# Side-chain changes in a minibinder for thymidylate synthase ThyX

The target is thymidylate synthase ThyX, with the sequence: MRFRILNKNPMYDYREACKITQGIDLEQLLQEYGLWSSPVKEVEFWIKQIVANHSTLRSIHFRLVDTRPKSVVMQLIRATKGHPQPEVQSSRPDWNDGKERSSDPYEDKLFMQDHTAESFIEMAKQRLCARTEERTRKAMQEMVFALRDSKEPFLRAVGLCCHPYCWWYGKCPEIKGCEGVSKLSDRVIDYFNLKK

The starting binder has the sequence: QEFSEAVDEAMLYIKIFLSPFPPSSSSFFGGIAEENFRQLVSRFKDKNDVLEALKYVYENTKNENEKRSAKYFIKKLEE

Predicted structure:
Amino acid sequence: MRFRILNKNPMYDYREACKITQGIDLEQLLQEYGLWSSPVKEVEFWIKQIVANHSTLRSIHFRLVDTRPKSVVMQLIRATKGHPQPEVQSSRPDWNDGKERSSDPYEDKLFMQDHTAESFIEMAKQRLCARTEERTRKAMQEMVFALRDSKEPFLRAVGLCCHPYCWWYGKCPEIKGCEGVSKLSDRVIDYFNLKK
Amino acid sequence: QEFSEAVDEAMLYIKIFLSPFPPSSSSFFGGIAEENFRQLVSRFKDKNDVLEALKYVYENTKNENEKRSAKYFIKKLEE
């Protein structure tokens, strides 16, 4: 399992997008925030942006490459409604050393998908839910833990914001939902207030 | 209040994903809380940084579920 930011400099590209689309120059704020002196401060910055769901975050892309059972790959892809478009290892015999096309839903498939924070978190909202099939939920959880362990502050922030719907919104969208928890945005606000 | 960078990171993790309920409150979410706690502790060379962050959250939170969760994990870490 591998994650890679596709942007050469995600902070630079984010600043450019904010300047163009919102007329906001973040340079002075970022200098005053001291982001260069602490990876934790940069993680805090990205969490604020992700929770606010600013459209300028769509300027940052990262690639997931992993190998999972075919059934799991298809469940993860459906959570994003096919967007972004994934690349999945072919079962065609001419591209698979003459091996017969497998109908086995447990056959491992190499797949690649490029994400924004928004698309990955949306996938996580659906696939971390208790009602998700166990293999798919465990795969989603492993991906989230890998993001939380990343050396990249942006990817770490994405992983920290990956929760099922009920942990994101503080209520379950299902008719027979799980018992509710606190809303993610409230937990983030409480964190910053706690440190004041 | 100033904290070391390690305690700051621990507090961020605690506030983001350990908060809502102790592991015994629901079989599914209890299991998630235990896994999140195990991952949290594994990130820190000195477990006292996690303990300091948990104690600060326990003393300062206004969320009763978070207070119960912090108390549970303080006890578990001190075992």

Every structure and outcome here is a computed prediction, with no experimental measurement behind it.

1. The D8A, S19V variant's engagement with the target likely remains steady, and the starting design stays the incumbent, the best design so far. In the binder's first helix, Ala8 gives up the salt bridge from Asp8 to target Lys195. In the following loop, Val19 loses Ser19's contact with target Arg187. Binder Lys15 gains a salt bridge to target Asp190 and Pro20 settles against target Arg187, which may offset the losses.

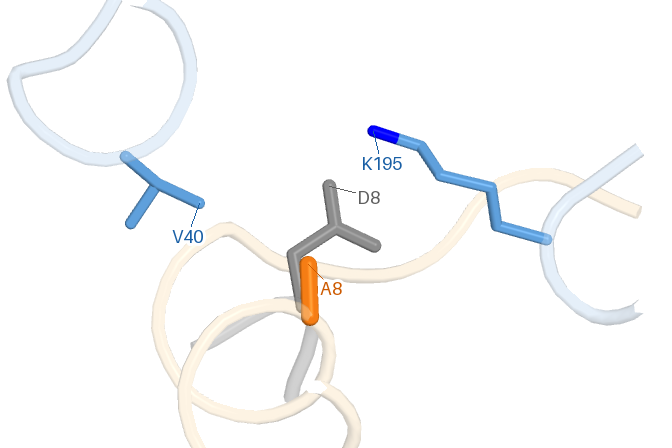
D8A near target Val40 and Lys195, with the old side chain in gray, the new one in orange and target residues in blue. In every panel, a dashed line is a polar contact in that particular model; only those that persist from model to model count as bonds in the text.

2. Carrying E9D, F29S and E35D, the binder is predicted to interact far more weakly than the incumbent, which stays. No reliable bound arrangement emerges. In the incumbent, Glu9 lies against target Val40 and pairs with Arg156. In the second helix, Phe29 covers target Cys166, Trp167 and Cys178, while Glu35 reaches target Lys138 and Gln141. Every replacement is shorter, so lost reach is a plausible cause, though no single change can be blamed.

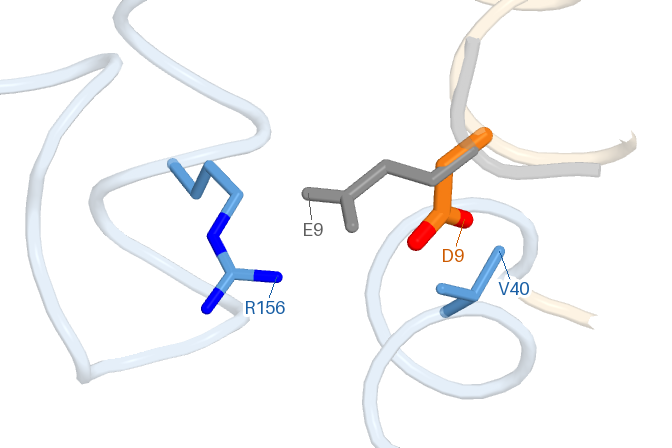
E9D overlaid on the earlier pose, beside target Val40 and Arg156.

3. The E9V, F28I variant is predicted to bind far worse and is dropped. The model cannot place it with confidence. Valine has no charge to continue Glu9's pairing with target Arg156, and isoleucine lacks the flat ring that Phe28, in the second helix, lays against target Ala130 and Arg137. Either loss could matter.

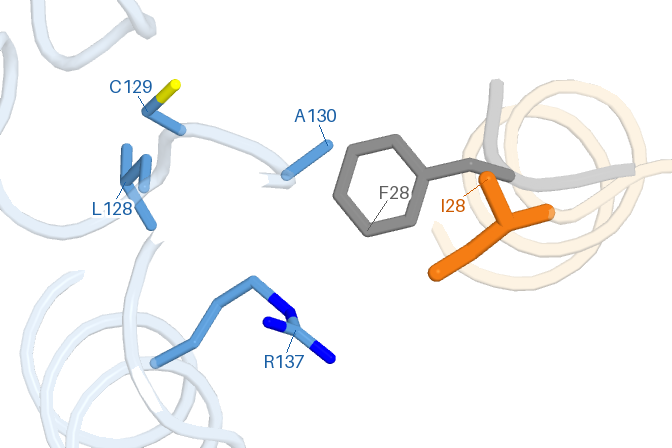
F28I overlaid on the earlier pose, near target Leu128, Cys129, Ala130 and Arg137.

4. Within the binder, the E9R, I16E and F28I changes sharply decrease predicted affinity, and the incumbent stands. Again the binding geometry is unresolved. Judging from the incumbent, Arg9 would face the like charge of target Arg156, and Glu16 would put a carboxylate where Ile16 meets hydrophobic target Leu160. Phe28's ring is also gone, so there are several possible causes.

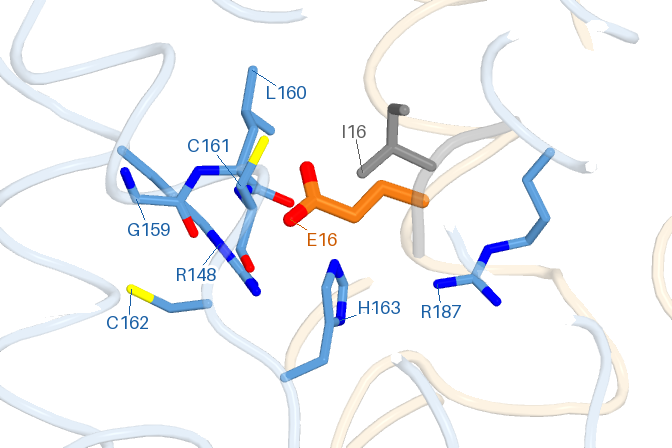
I16E overlaid on the earlier pose, near target Arg148, Leu160, His163 and Arg187.

5. For the Q39H variant, the predicted strength of binding grows, and it becomes the incumbent. Gln39, in the second helix, rests on target Phe145 and Arg148 and hydrogen-bonds to the Phe145 backbone. His39 keeps both packing partners and bonds to target Asp149 instead. A flat, polar ring seems well suited to this mix of aromatic and charged neighbors. The binder also shifts, bringing Ile16 onto target Phe192 and drawing Lys15 off target Asp190 and Leu194, so the benefit may not be wholly local.

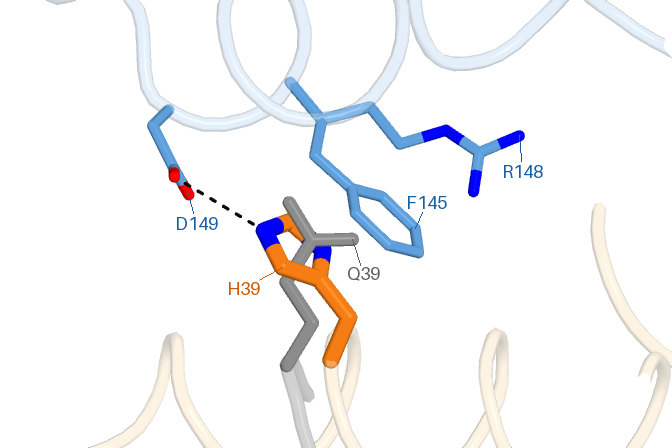
Q39H beside target Phe145, Arg148 and Asp149.

6. The I32W, R43Y variant's engagement with the target likely fades, and it is set aside. In the second helix, Ile32 touches target Ala130 and Arg137, whereas Trp32 spreads over Leu128, Gln141, Phe145 and Trp167 and hydrogen-bonds to His163. Tyr43 bonds to target Arg156 but gives up Arg43's salt bridge to target Asp149 and its bond to the Arg148 backbone. The binder moves, and its Glu35 and Asn36 lose polar links too. The added aromatic surface apparently fails to repay these losses.

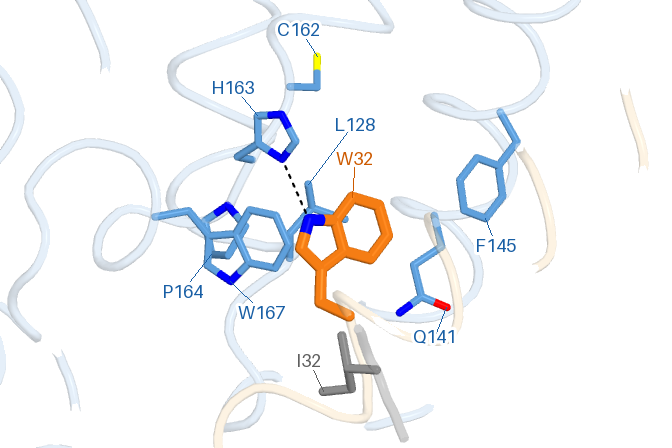
I32W among target Leu128, Gln141, Phe145, His163 and Trp167.

7. Carrying E9Q and R43K, the binder forms an interaction predicted to be weaker than that of the incumbent, which stays. Neutral Gln9 loses the salt bridge to target Arg156 and only grazes Val40. Lys43 retains the links to target Asp149 and the Arg148 backbone, though it no longer packs against Asp149. The missing charge at position 9 is an attractive explanation, but the second change and a shifted pose leave it unproven.

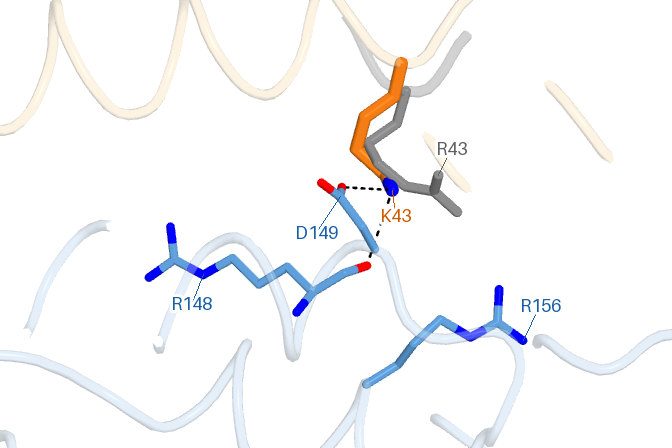
R43K near target Arg148, Asp149 and Arg156.

8. The K15R, E35L, N65A variant is expected to bind far worse and is discarded. Where Lys15 has no stable contact, Arg15 reaches target Asp190, Tyr191 and Leu194. Leu35, however, forfeits Glu35's salt bridge to target Arg137 and only brushes Phe145. Position 65, in the fourth helix, stays clear of the target. The binder shifts and Ile32 leaves target Ala130 and Arg137, so loosening of the second helix's hold may outweigh the first helix's gains.

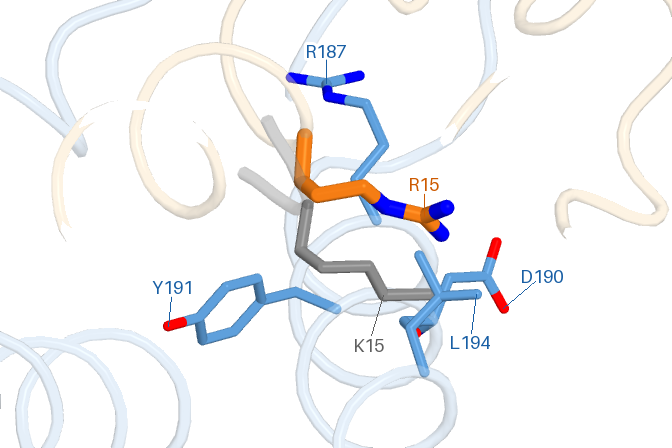
K15R beside target Arg187, Asp190, Tyr191 and Leu194.

9. Within the binder, the P22I and N65Y changes greatly decrease modelled affinity, and neither is kept. Loop position 22 has no lasting target contact before or after, while Tyr65 newly touches target Gly180. The pose changes, costing binder Glu35 its salt bridge to target Arg137 and binder Asn36 its bond to target Gln141. Removing proline may relax the loop, or the tyrosine may displace the binder.

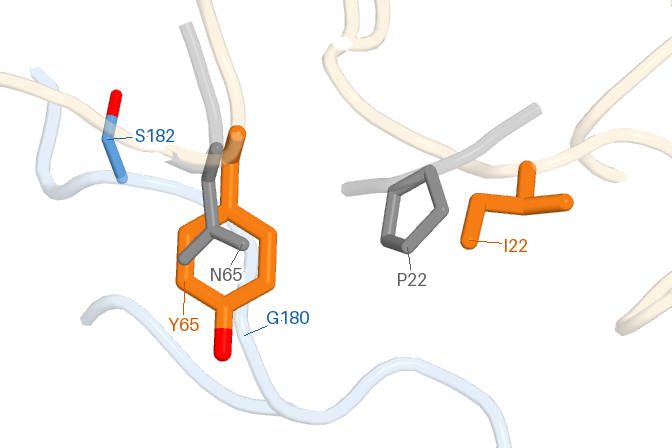
N65Y and P22I near target Gly180 and Ser182, with the old binder overlaid on the new pose.

10. For the F17D, F29Q variant, the computed strength of binding grows, making it the new incumbent. Phe17, at the end of the first helix, only skims target Trp167, whereas Asp17 forms a salt bridge with target Arg148. Gln29 trades Phe29's packing on target Gly180 and Val181 for contact with Trp167 and Cys178, including a hydrogen bond to Trp167. The binder resettles with Met11 against target Tyr191 and Leu194. Both sites appear to accommodate polar groups that find partners, though the credit cannot be divided.

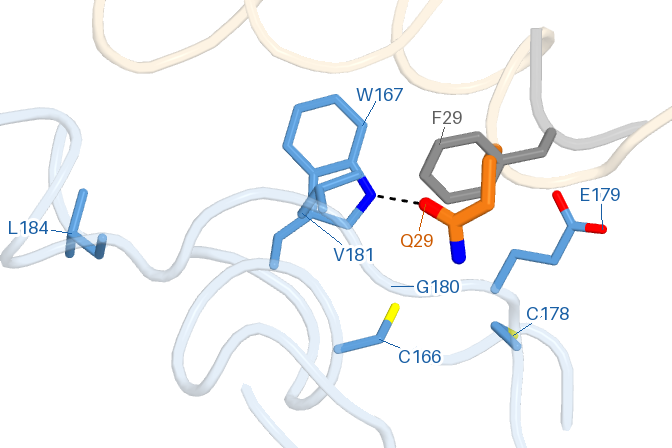
F29Q among target Cys166, Trp167, Cys178, Gly180 and Val181.

11. The A33S, R43H variant's engagement with the target likely fades severely, and the incumbent remains. No dependable complex is predicted. Histidine is shorter than Arg43 and mostly neutral, so it would struggle to hold target Asp149 and the Arg148 backbone. Ala33, in the second helix, has only a glancing contact with target Trp167, but serine could affect the helix itself.

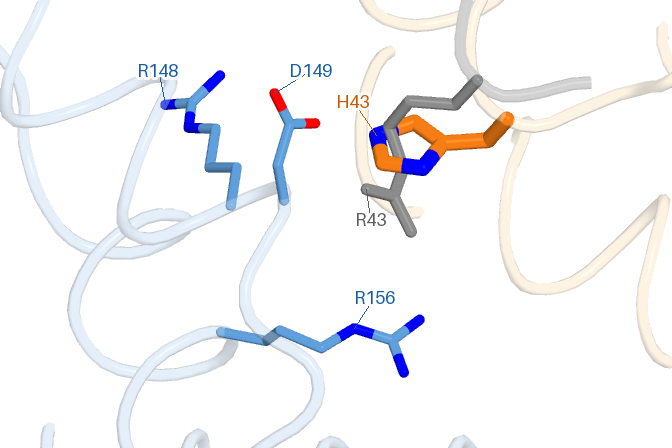
R43H overlaid on the earlier pose, near target Arg148, Asp149 and Arg156.

12. Carrying S19P, S25V and I32Q, the binder forms an interaction predicted to be stronger than the incumbent's, and takes its place. Ser19 has no steady partner in the preceding design, but Pro19 nestles against target Trp167, Val181 and Arg187. Its ring may also stiffen the loop, which the valine of variant 1 could not do in the same way. Gln32 keeps Ile32's contact with target Trp167 and adds a hydrogen bond to the backbone of target Leu128. Loop position 25 stays off the target. Positions 19 and 32 are the likelier contributors, although neither is tested alone.

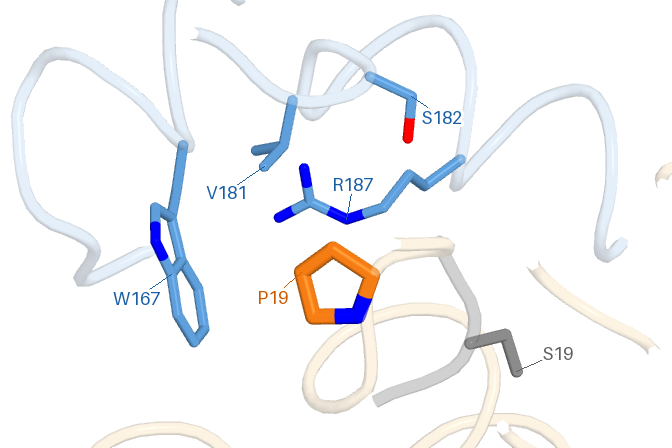
S19P beside target Trp167, Val181, Ser182 and Arg187.

13. The E79Q variant brings no predicted gain or loss in binding and is not adopted. The binder's last residue makes no sustained target contact in either form, so its charge seems unimportant.

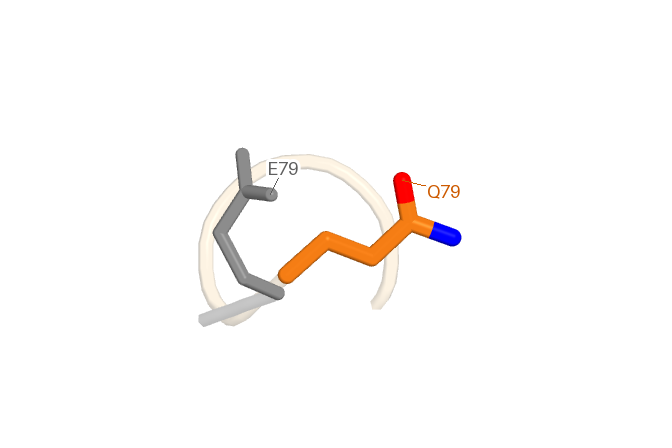
E79Q, with no target residue close enough to be drawn.

14. Within the binder, the M11I, I16L and A33S changes markedly decrease predicted affinity and are rejected. Ile11 keeps target Tyr191 but loses Met11's contact with Leu194. Leu16 keeps target Leu160 but loses Ile16's packing on Ile47 and Val188, and its backbone bond moves from target Arg187 to His163. Ser33 finds no partner. As the binder shifts, Pro19 leaves target Trp167 and Arg187. Branching may matter at position 16, but the other changes confound that reading.

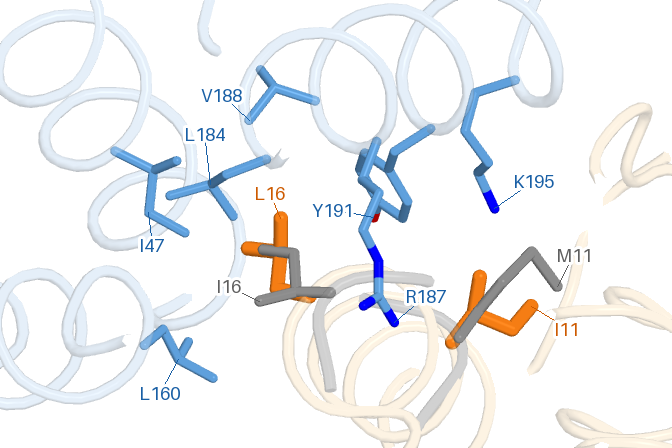
I16L and M11I near target Ile47, Leu160, Arg187, Val188 and Tyr191.

15. For the A33S variant, the predicted strength of binding shrinks sharply, and alanine is retained. Both residues lie at the fringe of target Trp167, with serine also grazing Arg187, so local contacts do not explain the result. The whole binder moves, pulling Glu9 off target Val40 and Met11 off target Tyr191 and Leu194. Serine's lower helix propensity or its polar hydroxyl may disturb the fold. This change alone could account for variants 11 and 14, which weakens the case against their other changes.

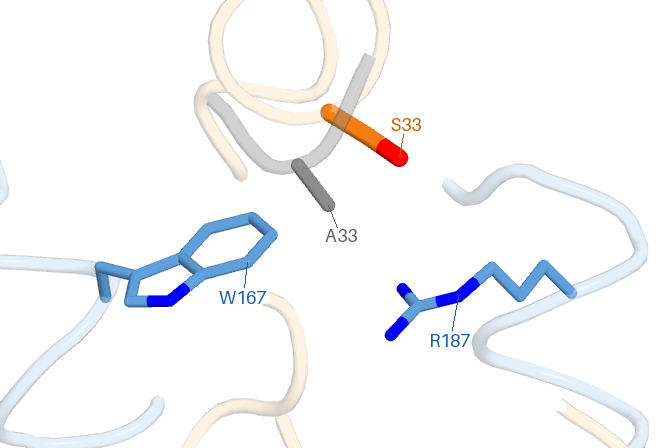
A33S near target Trp167 and Arg187, with the old binder overlaid on the new pose.

16. The M11I, F44A variant's engagement with the target likely remains steady, leaving the incumbent in place. Ile11 again holds target Tyr191 and releases Leu194, while loop position 44 has no regular target contact with either side chain. Met11's reach to target Leu194 thus appears dispensable, and M11I is an unlikely cause of the decline in variant 14.

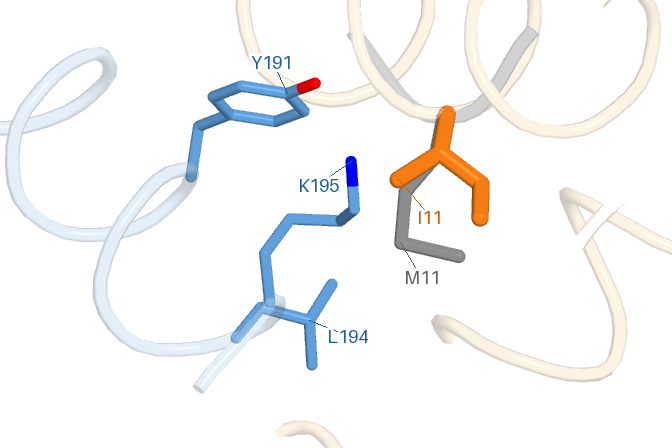
M11I beside target Tyr191, Leu194 and Lys195.

17. Carrying Y13F, P20T and N36R, the binder is expected to interact far more weakly than the incumbent, which stays. In the first helix, Phe13 loses Tyr13's hydrogen bond to the backbone of target Arg148 and its packing on Arg148 and Leu160. Pro20 and Asn36 hardly touch the target, whereas Thr20 bonds to target Arg148 and His163, and Arg36 pairs with target Asp149. These gains come in a shifted pose where binder Glu9, Leu12 and Lys15 all lose packing. New polar links seem a poor exchange for a well-seated first helix.

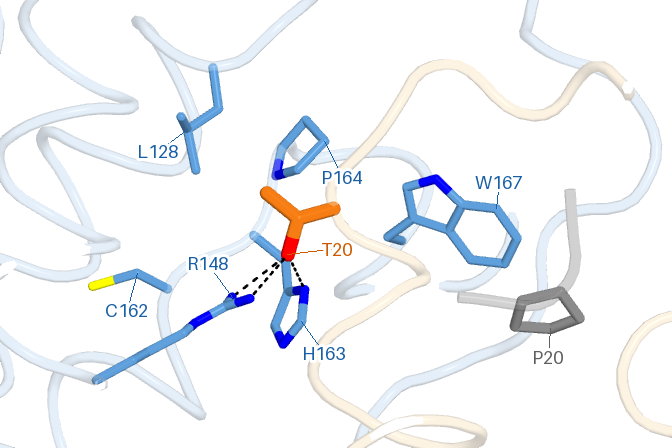
P20T near target Leu128, Arg148, His163 and Trp167, with the old binder overlaid on the new pose.

18. The S24G, E34D variant is predicted to bind far worse and is dropped. Gly24 removes the loop's hydrogen bond from Ser24 to target Glu179. Position 34, in the second helix, has no steady target contact either way, yet binder His39 loses its packing on target Arg148. These losses seem small for so large an effect. Glycine's flexibility and aspartate's poor fit in helices may contribute.

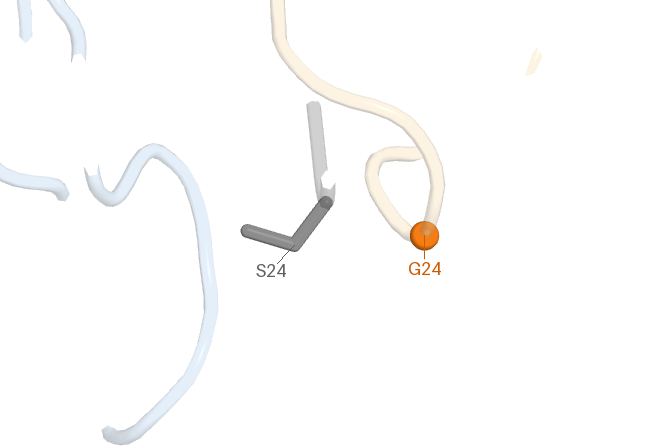
S24G with the old binder overlaid on the new pose, and no target residue close enough to be drawn.

The best design overall is variant 12, which carries F17D, S19P, S25V, F29Q, I32Q and Q39H. It is predicted to bind far better than the starting design, with a confidently modelled interface. Its sequence is: QEFSEAVDEAMLYIKIDLPPFPPSVSSFQGGQAEENFRHLVSRFKDKNDVLEALKYVYENTKNENEKRSAKYFIKKLEE

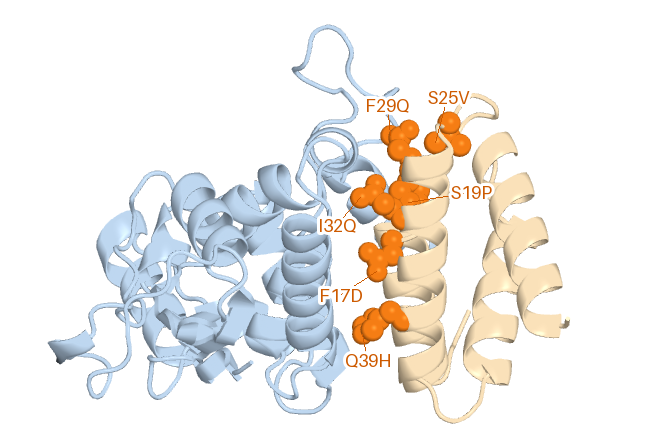
The final complex, with the target in pale blue, the binder in pale orange and side chains that differ from the start as orange spheres.

The predictions favor a first helix that lays hydrophobic side chains, Leu12 and Ile16, on target Ile47 and Leu160, with Met11 or isoleucine against target Tyr191. Around target Arg148, Asp149 and Arg156, they favor matched polar groups on the binder: acids at 9 and 17, tyrosine at 13, arginine at 43 and histidine at 39. Of these, only the histidine's benefit is shown in isolation.

Around target Trp167, the favored binder packs Pro19 and Phe21 from its loop. Nearby, Ser24, Gln29 and Gln32 hydrogen-bond to target Glu179 and Leu128, and Phe28 covers target Cys129, Ala130 and Arg137.

The clearest change to avoid is serine in place of binder Ala33. With less certainty, since the changes come in groups, the predictions disfavor removing the charge at 9, replacing Tyr13, Ile16, Phe28 or Arg43, and loosening the loop at 20, 22 or 24. They also disfavor larger side chains that add contacts while the rest of the binder slips from its seat.